Interviewer: What is the target, and where is the site?

Designer: It is an isochorismatase-like domain-containing protein from Actinomycetota. The site is mostly helical, with a nonpolar patch among charged side chains.

Interviewer: The target sequence is: MAPPAPPTTSHSRRHGQTEEASVVSELLVVVDMQNGFIRQGNLASDRCLAVLPAVRREVDEALAAGRRVLFTADTHEIDDAEFAVFPEHCLRGTPEADLVDELLPLLVRDDVVLLRKRRYSALFETEMEGHLHRFGIDSVRICGVCTDICVLHTTADLRNRDFPVTVAVQATGTFDGPGHPADAVQESSLMHIQRVLGARLDHG

The starting binder, a nanobody, is: QVQLVESGGGLVQVGGSLRLSCVVSGSISDYNIMGWYRQAPGKRREMVADIFSPDNPYYAGSVKGRFTISRDNAKKTSYLQMNNVKPEDTGVYYCRLVDNTIYWGQGTQVTVSS

Predicted complex (target, then binder):
């Protein structure tokens, strides 16, 4: 039995009837577009590299529309317990932990925020909820890598908090590995995200 | 419908230079990555270089400083300038385009002779 679709929320205008107060604020969340997942180190993946043009398009379009962009960055200490599951990656202070050069210069902008995280969900022990409240965010558009891990877990936490979430499908991806065929995992994860988590899929 | 055609391969002496070209036919978006990969006999295909924009080239460590990737968007063409070539540069060179999906060229042979 599939969960219901995310609620449709409309916001009334403020008294005084200014049109500025009625702007729906969608946040673009860009998950873990870092050197360590794209080109360098133990977890670098050609499949993740392949989504970079679509991710950059999402960012450019969001910024052109006057929307804020939040980049997440997986960041670990040398003794992180996660390394029992995954090889060492994205250590604090190393090039692996930096955003790819195609995105890194955007961090100078006032409408761009970087959020470091140490686990899959961008909401786990981070300032994410504070940003959502401070920026008056009503809905989230999400892209980045990996579809079945940090994208899925972040979407789950947003949906548990009743935020409408739209996934930019062409700007998501995951890796090939033993027991982990990327195309099948991508398809299965998107189905779960839509049918179980109640997010919308935007196929482009 | 999108097709990639490499040219410029051939025989080159150790220490010499060679320039590869890849022309893309068909409709492509403004948001794409052009790249070059190579495959020596019995080895996996490996990245050589890719480029999103003139300010964003990327190189494998084994070729950095010797090879230069560039692109001409008006001609839908990428170029790989190979300088100071070594015997380990021998292989079939494939261009690749990432534009909504991944496209590969047929490959062009580069042979570095001693």
């Amino acid at each position: 039995m599939a969960p219901p679709a995310p609620p449709t929320t409309s916001h009334s205008r403020r008294h005084g009837q200014t049109e500025e107060a009625s702007v729906v604020s969608e946040l673009l969340v860009v998950v873990d577009m870092q050197n360590g997942f794209i080109r360098q180190g133990n977890l670098a993946s050609d499949r993740c590299l392949a989504v970079l043009p679509a991710v950059r398009r999402e960012v450019d379009e969001a910024l052109a529309a006057g929307r804020r962009v939040l980049f997440t960055a997986d960041t670990h200490e040398i003794d992180d317990a996660e390394f029992a599951v995954f090889p060492e990656h994205c250590l604090r202070g190393t090039p692996e932990a930096d955003l790819v050069d195609e995105l890194l210069p955007l961090l100078v902008r006032d409408d761009v925020v970087l959020l470091r995280k140490r686990r899959y969900s961008a909401l786990f022990e981070t300032e994410m909820e504070g940003h959502l409240h401070r920026f008056g965010i009503d809905s989230v558009r999400i892209c980045g890598v990996c579809t079945d891990i940090c994208v899925l877990h972040t979407t789950a936490d947003l949906r548990n908090r009743d935020f409408p979430v739209t996934v930019a499908v062409q700007a998501t991806g995951t890796f090939d590995g033993p027991g982990h065929p990327a195309d099948a995992v991508q398809e299965s994860s998107l189905m779960h995200i839509q049918r179980v988590l109640g997010a919308r899929l935007d196929h482009g | 419908q999108v097709q990639l055609v490499e040219s410029g391969g051939g025989l080159v002496q150790v220490g010499g230079s060679l320039r590869l070209s890849c022309v893309v036919s068909g409709s492509i978006s403004d948001y794409n990555i052009m790249g070059w990969y190579r495959q020596a006999p019995g080895k996996r295909r490996e990245m050589v270089a890719d480029i999103f924009s003139p300010d964003n080239p990327y190189y494998a460590g084994s070729v950095k400083g010797r090879f230069t990737i560039s692109r001409d968007n008006a001609k839908k063409t990428s170029y790989l300038q190979m300088n100071n070539v070594k015997p380990e540069d021998t292989g079939v060179y494939y261009c690749r385009l990432v534009d909504n999906t991944i496209y590969w060229g047929q490959g062009t042979q580069v042979t570095v002779s001693s």

How should I read the positions and outcomes?

Designer: Numbering runs sequentially along each chain and follows no antibody scheme. Every structure and every effect on binding is a computed prediction, not a measurement.

Interviewer: Take F52L, in the binder's CDR2 loop. F52 rests against the target's R56 and E102.

Designer: Predicted binding is weaker. Leucine keeps those neighbors and adds target P53, but contacts with target D46 and A50 disappear elsewhere. The flat ring may seat the binder better.

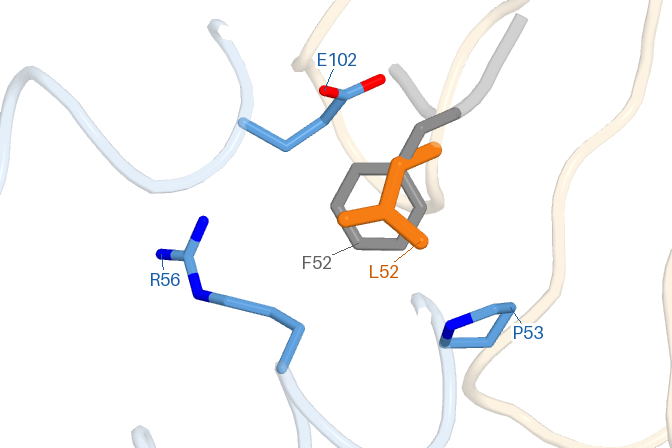
F52L, with the old side chain gray, the new one orange, and target P53, R56 and E102 blue. In every panel, a dashed line is a polar contact in that particular model; the text goes by what most predictions agree on, which may be fewer bonds.

Interviewer: In CDR1, Y31 lies against target P53, R56, R57 and D60, hydrogen bonding to D60. What about Y31S?

Designer: It is a much poorer predicted binder, with no reliable placement on the target. Serine is probably too small to span that stretch of helix.

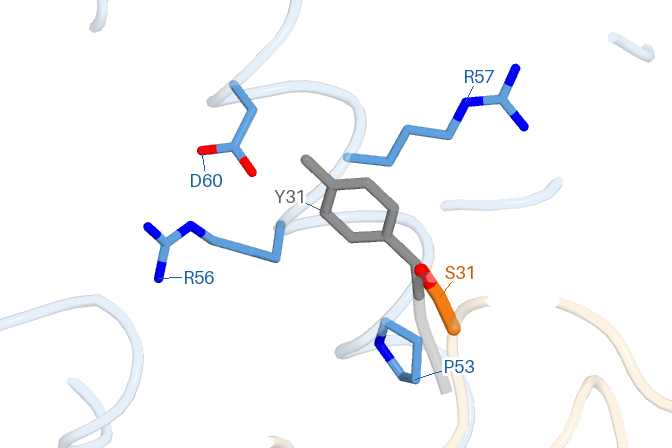
Y31S, with target P53, R56, R57 and D60.

Interviewer: And N56E, where the binder's asparagine touches target E102?

Designer: Predicted binding is weaker, although the glutamate forms a salt bridge with target R56 and binder F52 gains target P53. Placing an acid near E102 may cost more than the bridge returns.

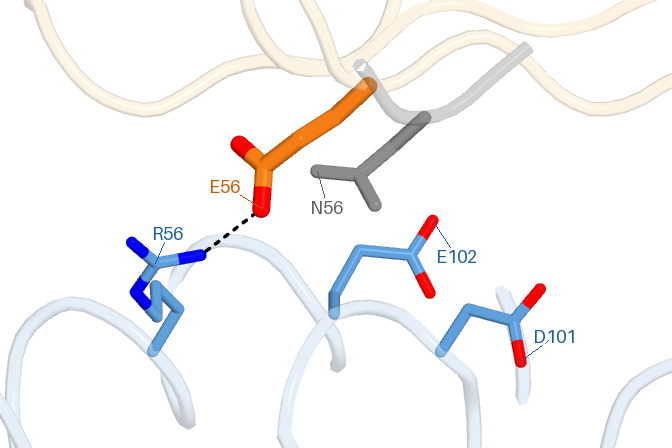
N56E, with target R56, D101 and E102.

Interviewer: S53D+N100S changes binder S53, which has no stable contact, and N100 in CDR3, which grazes target Q170.

Designer: This design is a better predicted binder and becomes the current lead. D53 forms a salt bridge with target R56, S100 still only grazes Q170, and binder N56 leaves target E102. The bridge is a plausible cause, but this design cannot separate the substitutions.

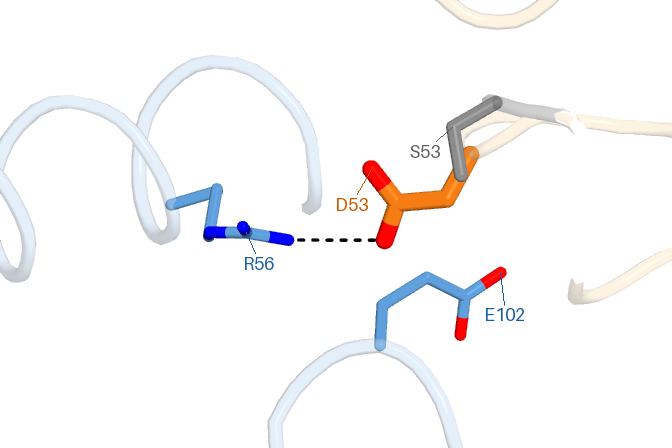
S53D, with target R56 and E102.

Interviewer: Binder F52 now touches target P53, R56 and E102. What does F52W do?

Designer: Predicted binding is much weaker. Tryptophan also reaches target L52, and binder Y37 settles against target D46, but the bridge from D53 is lost. The larger ring may crowd that pairing apart.

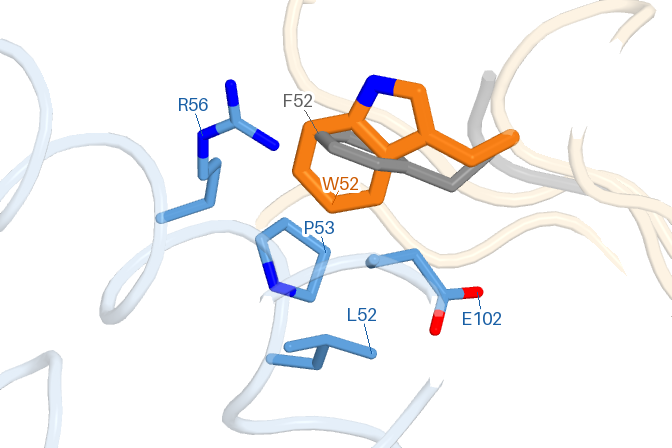
F52W, with target L52, P53, R56 and E102.

Interviewer: How about Y31W, replacing the tyrosine that lies along the helix and bonds to target D60?

Designer: That gives a far poorer predicted binder, whose position is uncertain. Tryptophan is bulkier and lacks the hydroxyl, so an aromatic ring alone seems insufficient.

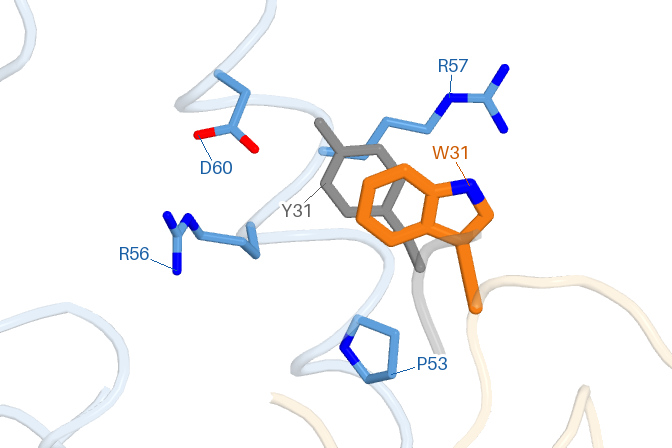
Y31W, with target P53, R56, R57 and D60.

Interviewer: In CDR3, V98 sits on target A50 and P53. What happens with V98F?

Designer: Predicted binding is far weaker. Phenylalanine touches target L49 and A50 but leaves P53. Binder N56 regains target E102, while the D53 bridge breaks, suggesting that the bulk shifts the binder.

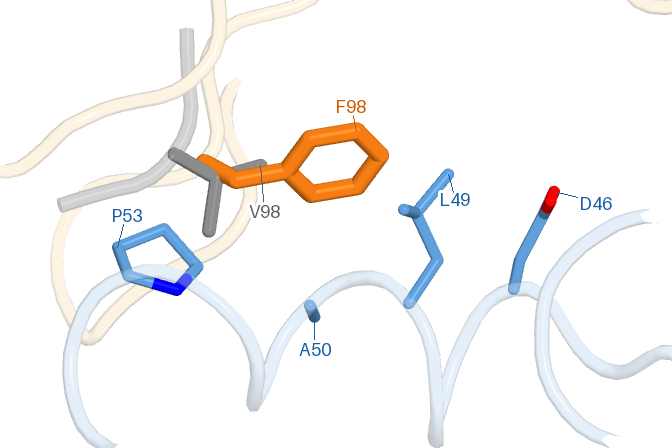
V98F, with target D46, L49, A50 and P53.

Interviewer: D53N turns the aspartate paired with target R56 into an amide.

Designer: It is a poorer predicted binder. Asparagine is similar in size yet holds no lasting contact, which suggests that the negative charge is what helps here.

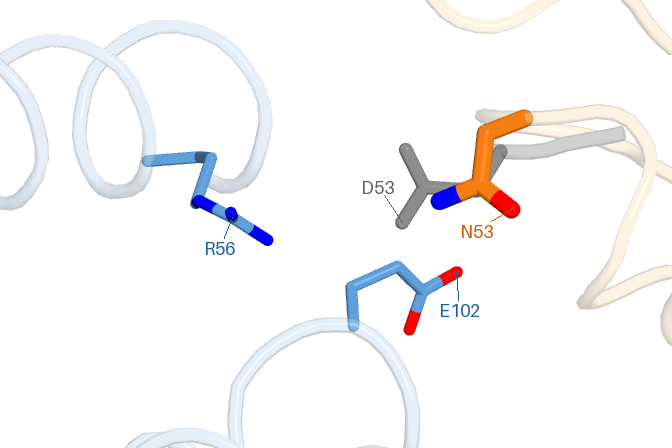
D53N, with target R56 and E102.

Interviewer: What of F52V, at the ring touching target P53, R56 and E102?

Designer: Predicted binding is much weaker, and no dependable arrangement emerges. A short, branched valine probably cannot fill the ring's space.

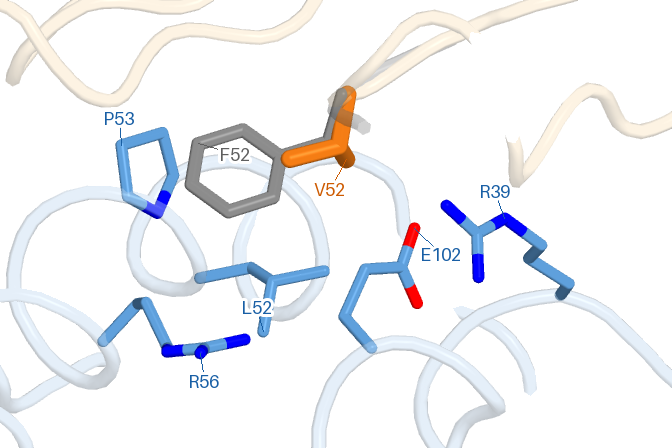
F52V, with target R39, L52, P53, R56 and E102.

Interviewer: Consider I33Y+Y58E. Binder I33 meets target L49, L52 and P53, while binder Y58 leans on target R39.

Designer: This design is a much poorer predicted binder. Its placement is too uncertain for contacts to explain why. Tyrosine might overfill the nonpolar patch, or glutamate might repel nearby target acids, but neither can be singled out.

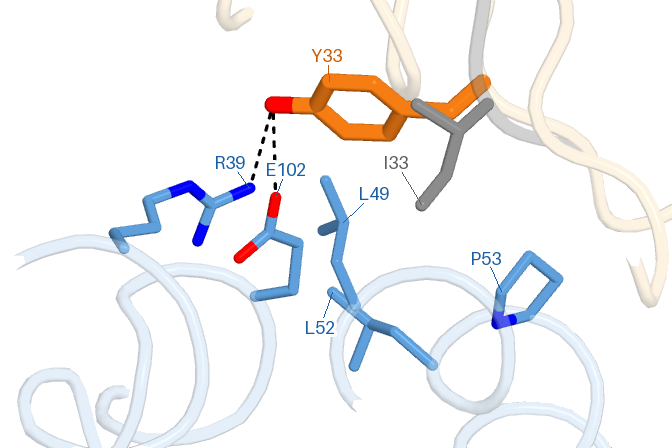
I33Y, with target R39, L49, L52, P53 and E102.

Interviewer: And V98M, for the valine on target A50 and P53?

Designer: Predicted binding is far weaker. Like phenylalanine, methionine trades target P53 for L49, and the binder's D53 bridge disappears. Even a flexible side chain can apparently be too long here.

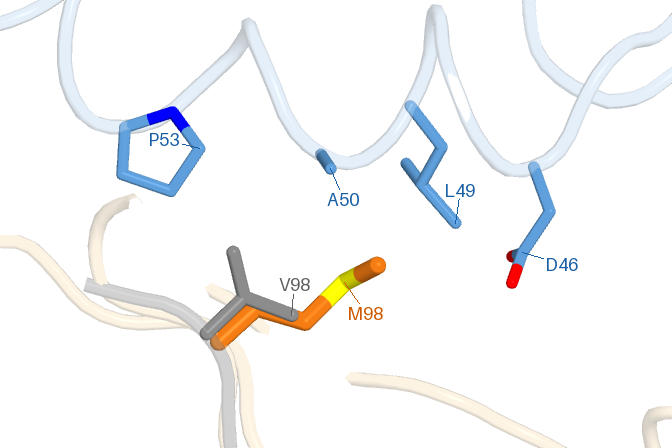
V98M, with target D46, L49, A50 and P53.

Interviewer: Binder D50 forms a salt bridge with target R39 but sits near the like charge of target E102. How does D50S fare?

Designer: It is a much poorer predicted binder. Serine hydrogen bonds to R39, and the interface rearranges, adding contacts with target L49, D101 and E102. Binder Y37 loses its hydrogen bond to target D46, and binder I102 leaves target A50. The bridge seems to be an anchor worth the nearby repulsion.

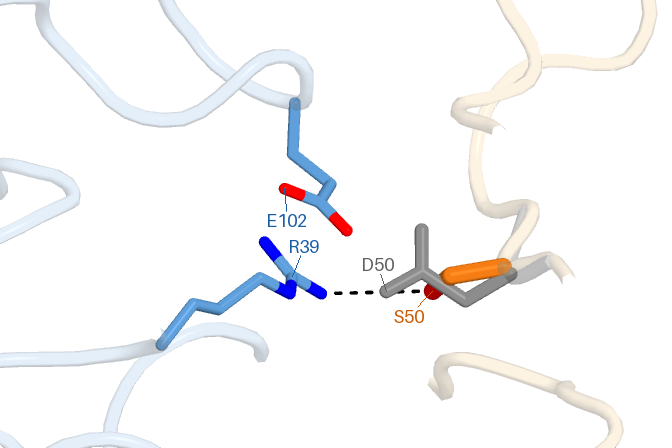
D50S, with the old binder overlaid on the new pose beside target R39 and E102.

Interviewer: What about Y58H, at the tyrosine leaning on target R39?

Designer: Predicted binding is stronger, so Y58H joins the current lead. Histidine stays against R39 and hydrogen bonds to both it and target D101. Its compact ring can donate and accept hydrogen bonds, which likely suits this mix of charges.

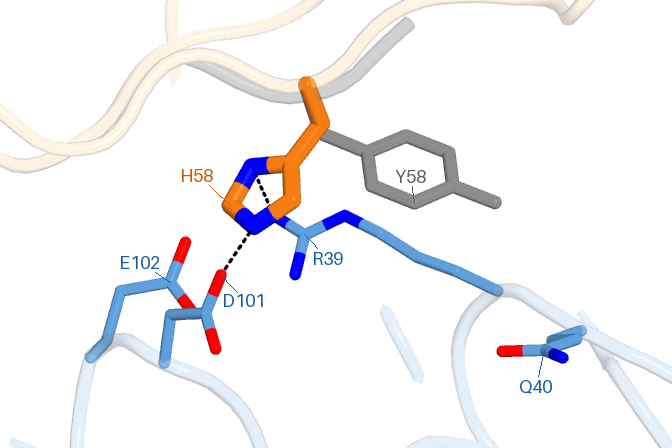
Y58H, with target R39, Q40, D101 and E102.

Interviewer: I33L moves a branch in the side chain touching target L49, L52 and P53.

Designer: The design is a better predicted binder and becomes the current lead. Leucine keeps L49 and P53 but drops L52, while framework residue Y37 settles against target D46. The new shape may seat the binder more comfortably, though the contacts do not clearly explain the gain.

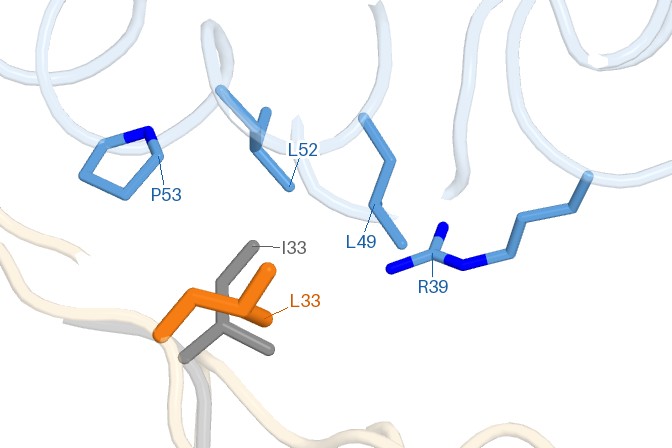
I33L, with target R39, L49, L52 and P53.

Interviewer: In this lead, binder V98 touches only target A50. What does V98I do?

Designer: Predicted binding is essentially unchanged, so valine stays. Isoleucine touches both target A50 and P53. It branches near the backbone as valine does, perhaps explaining why it is tolerated where phenylalanine and methionine are not.

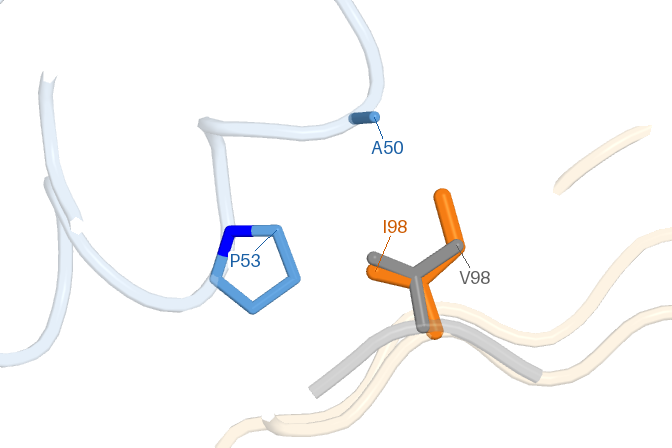
V98I, with target A50 and P53.

Interviewer: Take S29V+Y31N. Binder S29 just brushes target R57, while Y31 covers target P53, R56, R57 and D60.

Designer: Predicted binding is weaker. Both new residues touch R57, and N31 makes a backbone hydrogen bond with it while keeping the bond to D60. Lost coverage of P53 and R56 may be responsible, though the valine's share is unknown.

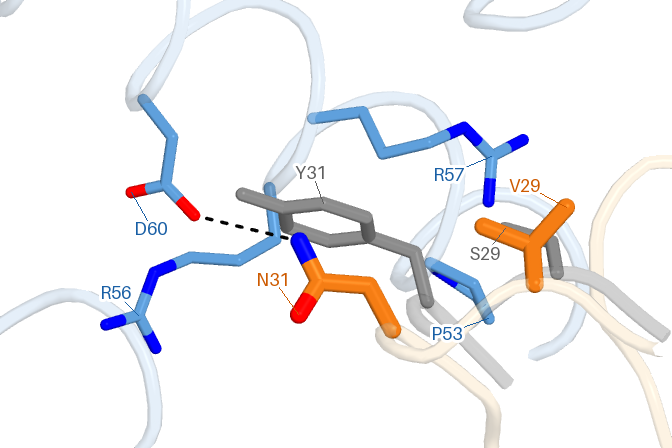
S29V+Y31N, with target P53, R56, R57 and D60.

Interviewer: And F52P, replacing the ring against target P53, R56 and E102?

Designer: It is a poorer predicted binder. Proline retains only E102. Together with leucine, valine and tryptophan, it suggests that this spot is matched to phenylalanine's size and shape.

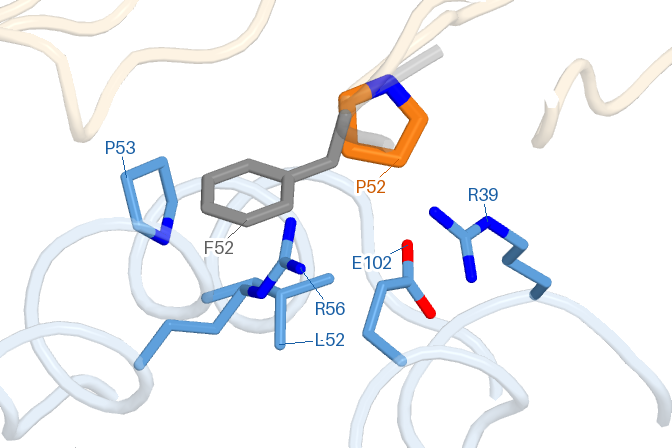
F52P, with target R39, L52, P53, R56 and E102.

Interviewer: Which design is best overall?

Designer: The one carrying I33L+S53D+Y58H+N100S. It is a far better predicted binder than the start, and its interface is modelled with confidence.

Its sequence is: QVQLVESGGGLVQVGGSLRLSCVVSGSISDYNLMGWYRQAPGKRREMVADIFDPDNPHYAGSVKGRFTISRDNAKKTSYLQMNNVKPEDTGVYYCRLVDSTIYWGQGTQVTVSS

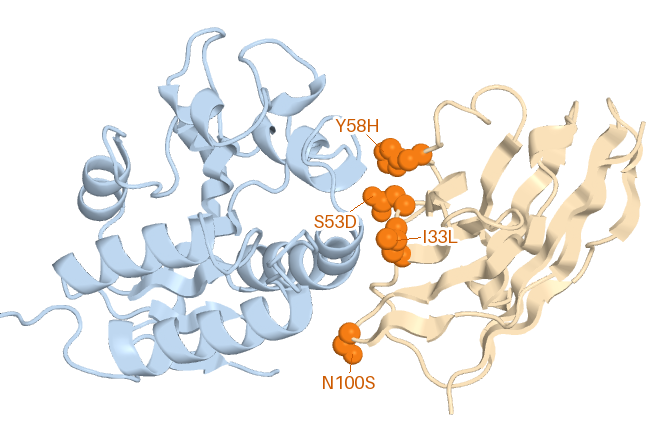
The final complex, with the target pale blue, the binder pale orange, and side chains that differ from the start as orange spheres.

Interviewer: So what does this target want from a binder?

Designer: The predictions favor closely fitted packing flanked by complementary charges. For packing, they favor binder Y31 along the helix and bonded to target D60, F52 against target P53, R56 and E102, L33 on target L49 and P53, and valine or isoleucine at 98 over target A50.

On the polar side, they favor aspartates at binder 50 and 53, paired with target R39 and R56 respectively, and histidine at 58 between target R39 and D101. Binder Y37 and R96 hold target D46 through a hydrogen bond and a salt bridge, though no substitution tests them.

They disfavor replacing the binder's rings at 31 and 52, putting long or bulky side chains at 98, neutralizing 50 or 53, and adding glutamate at 56. A new contact seems to be worth little when it displaces an existing salt bridge.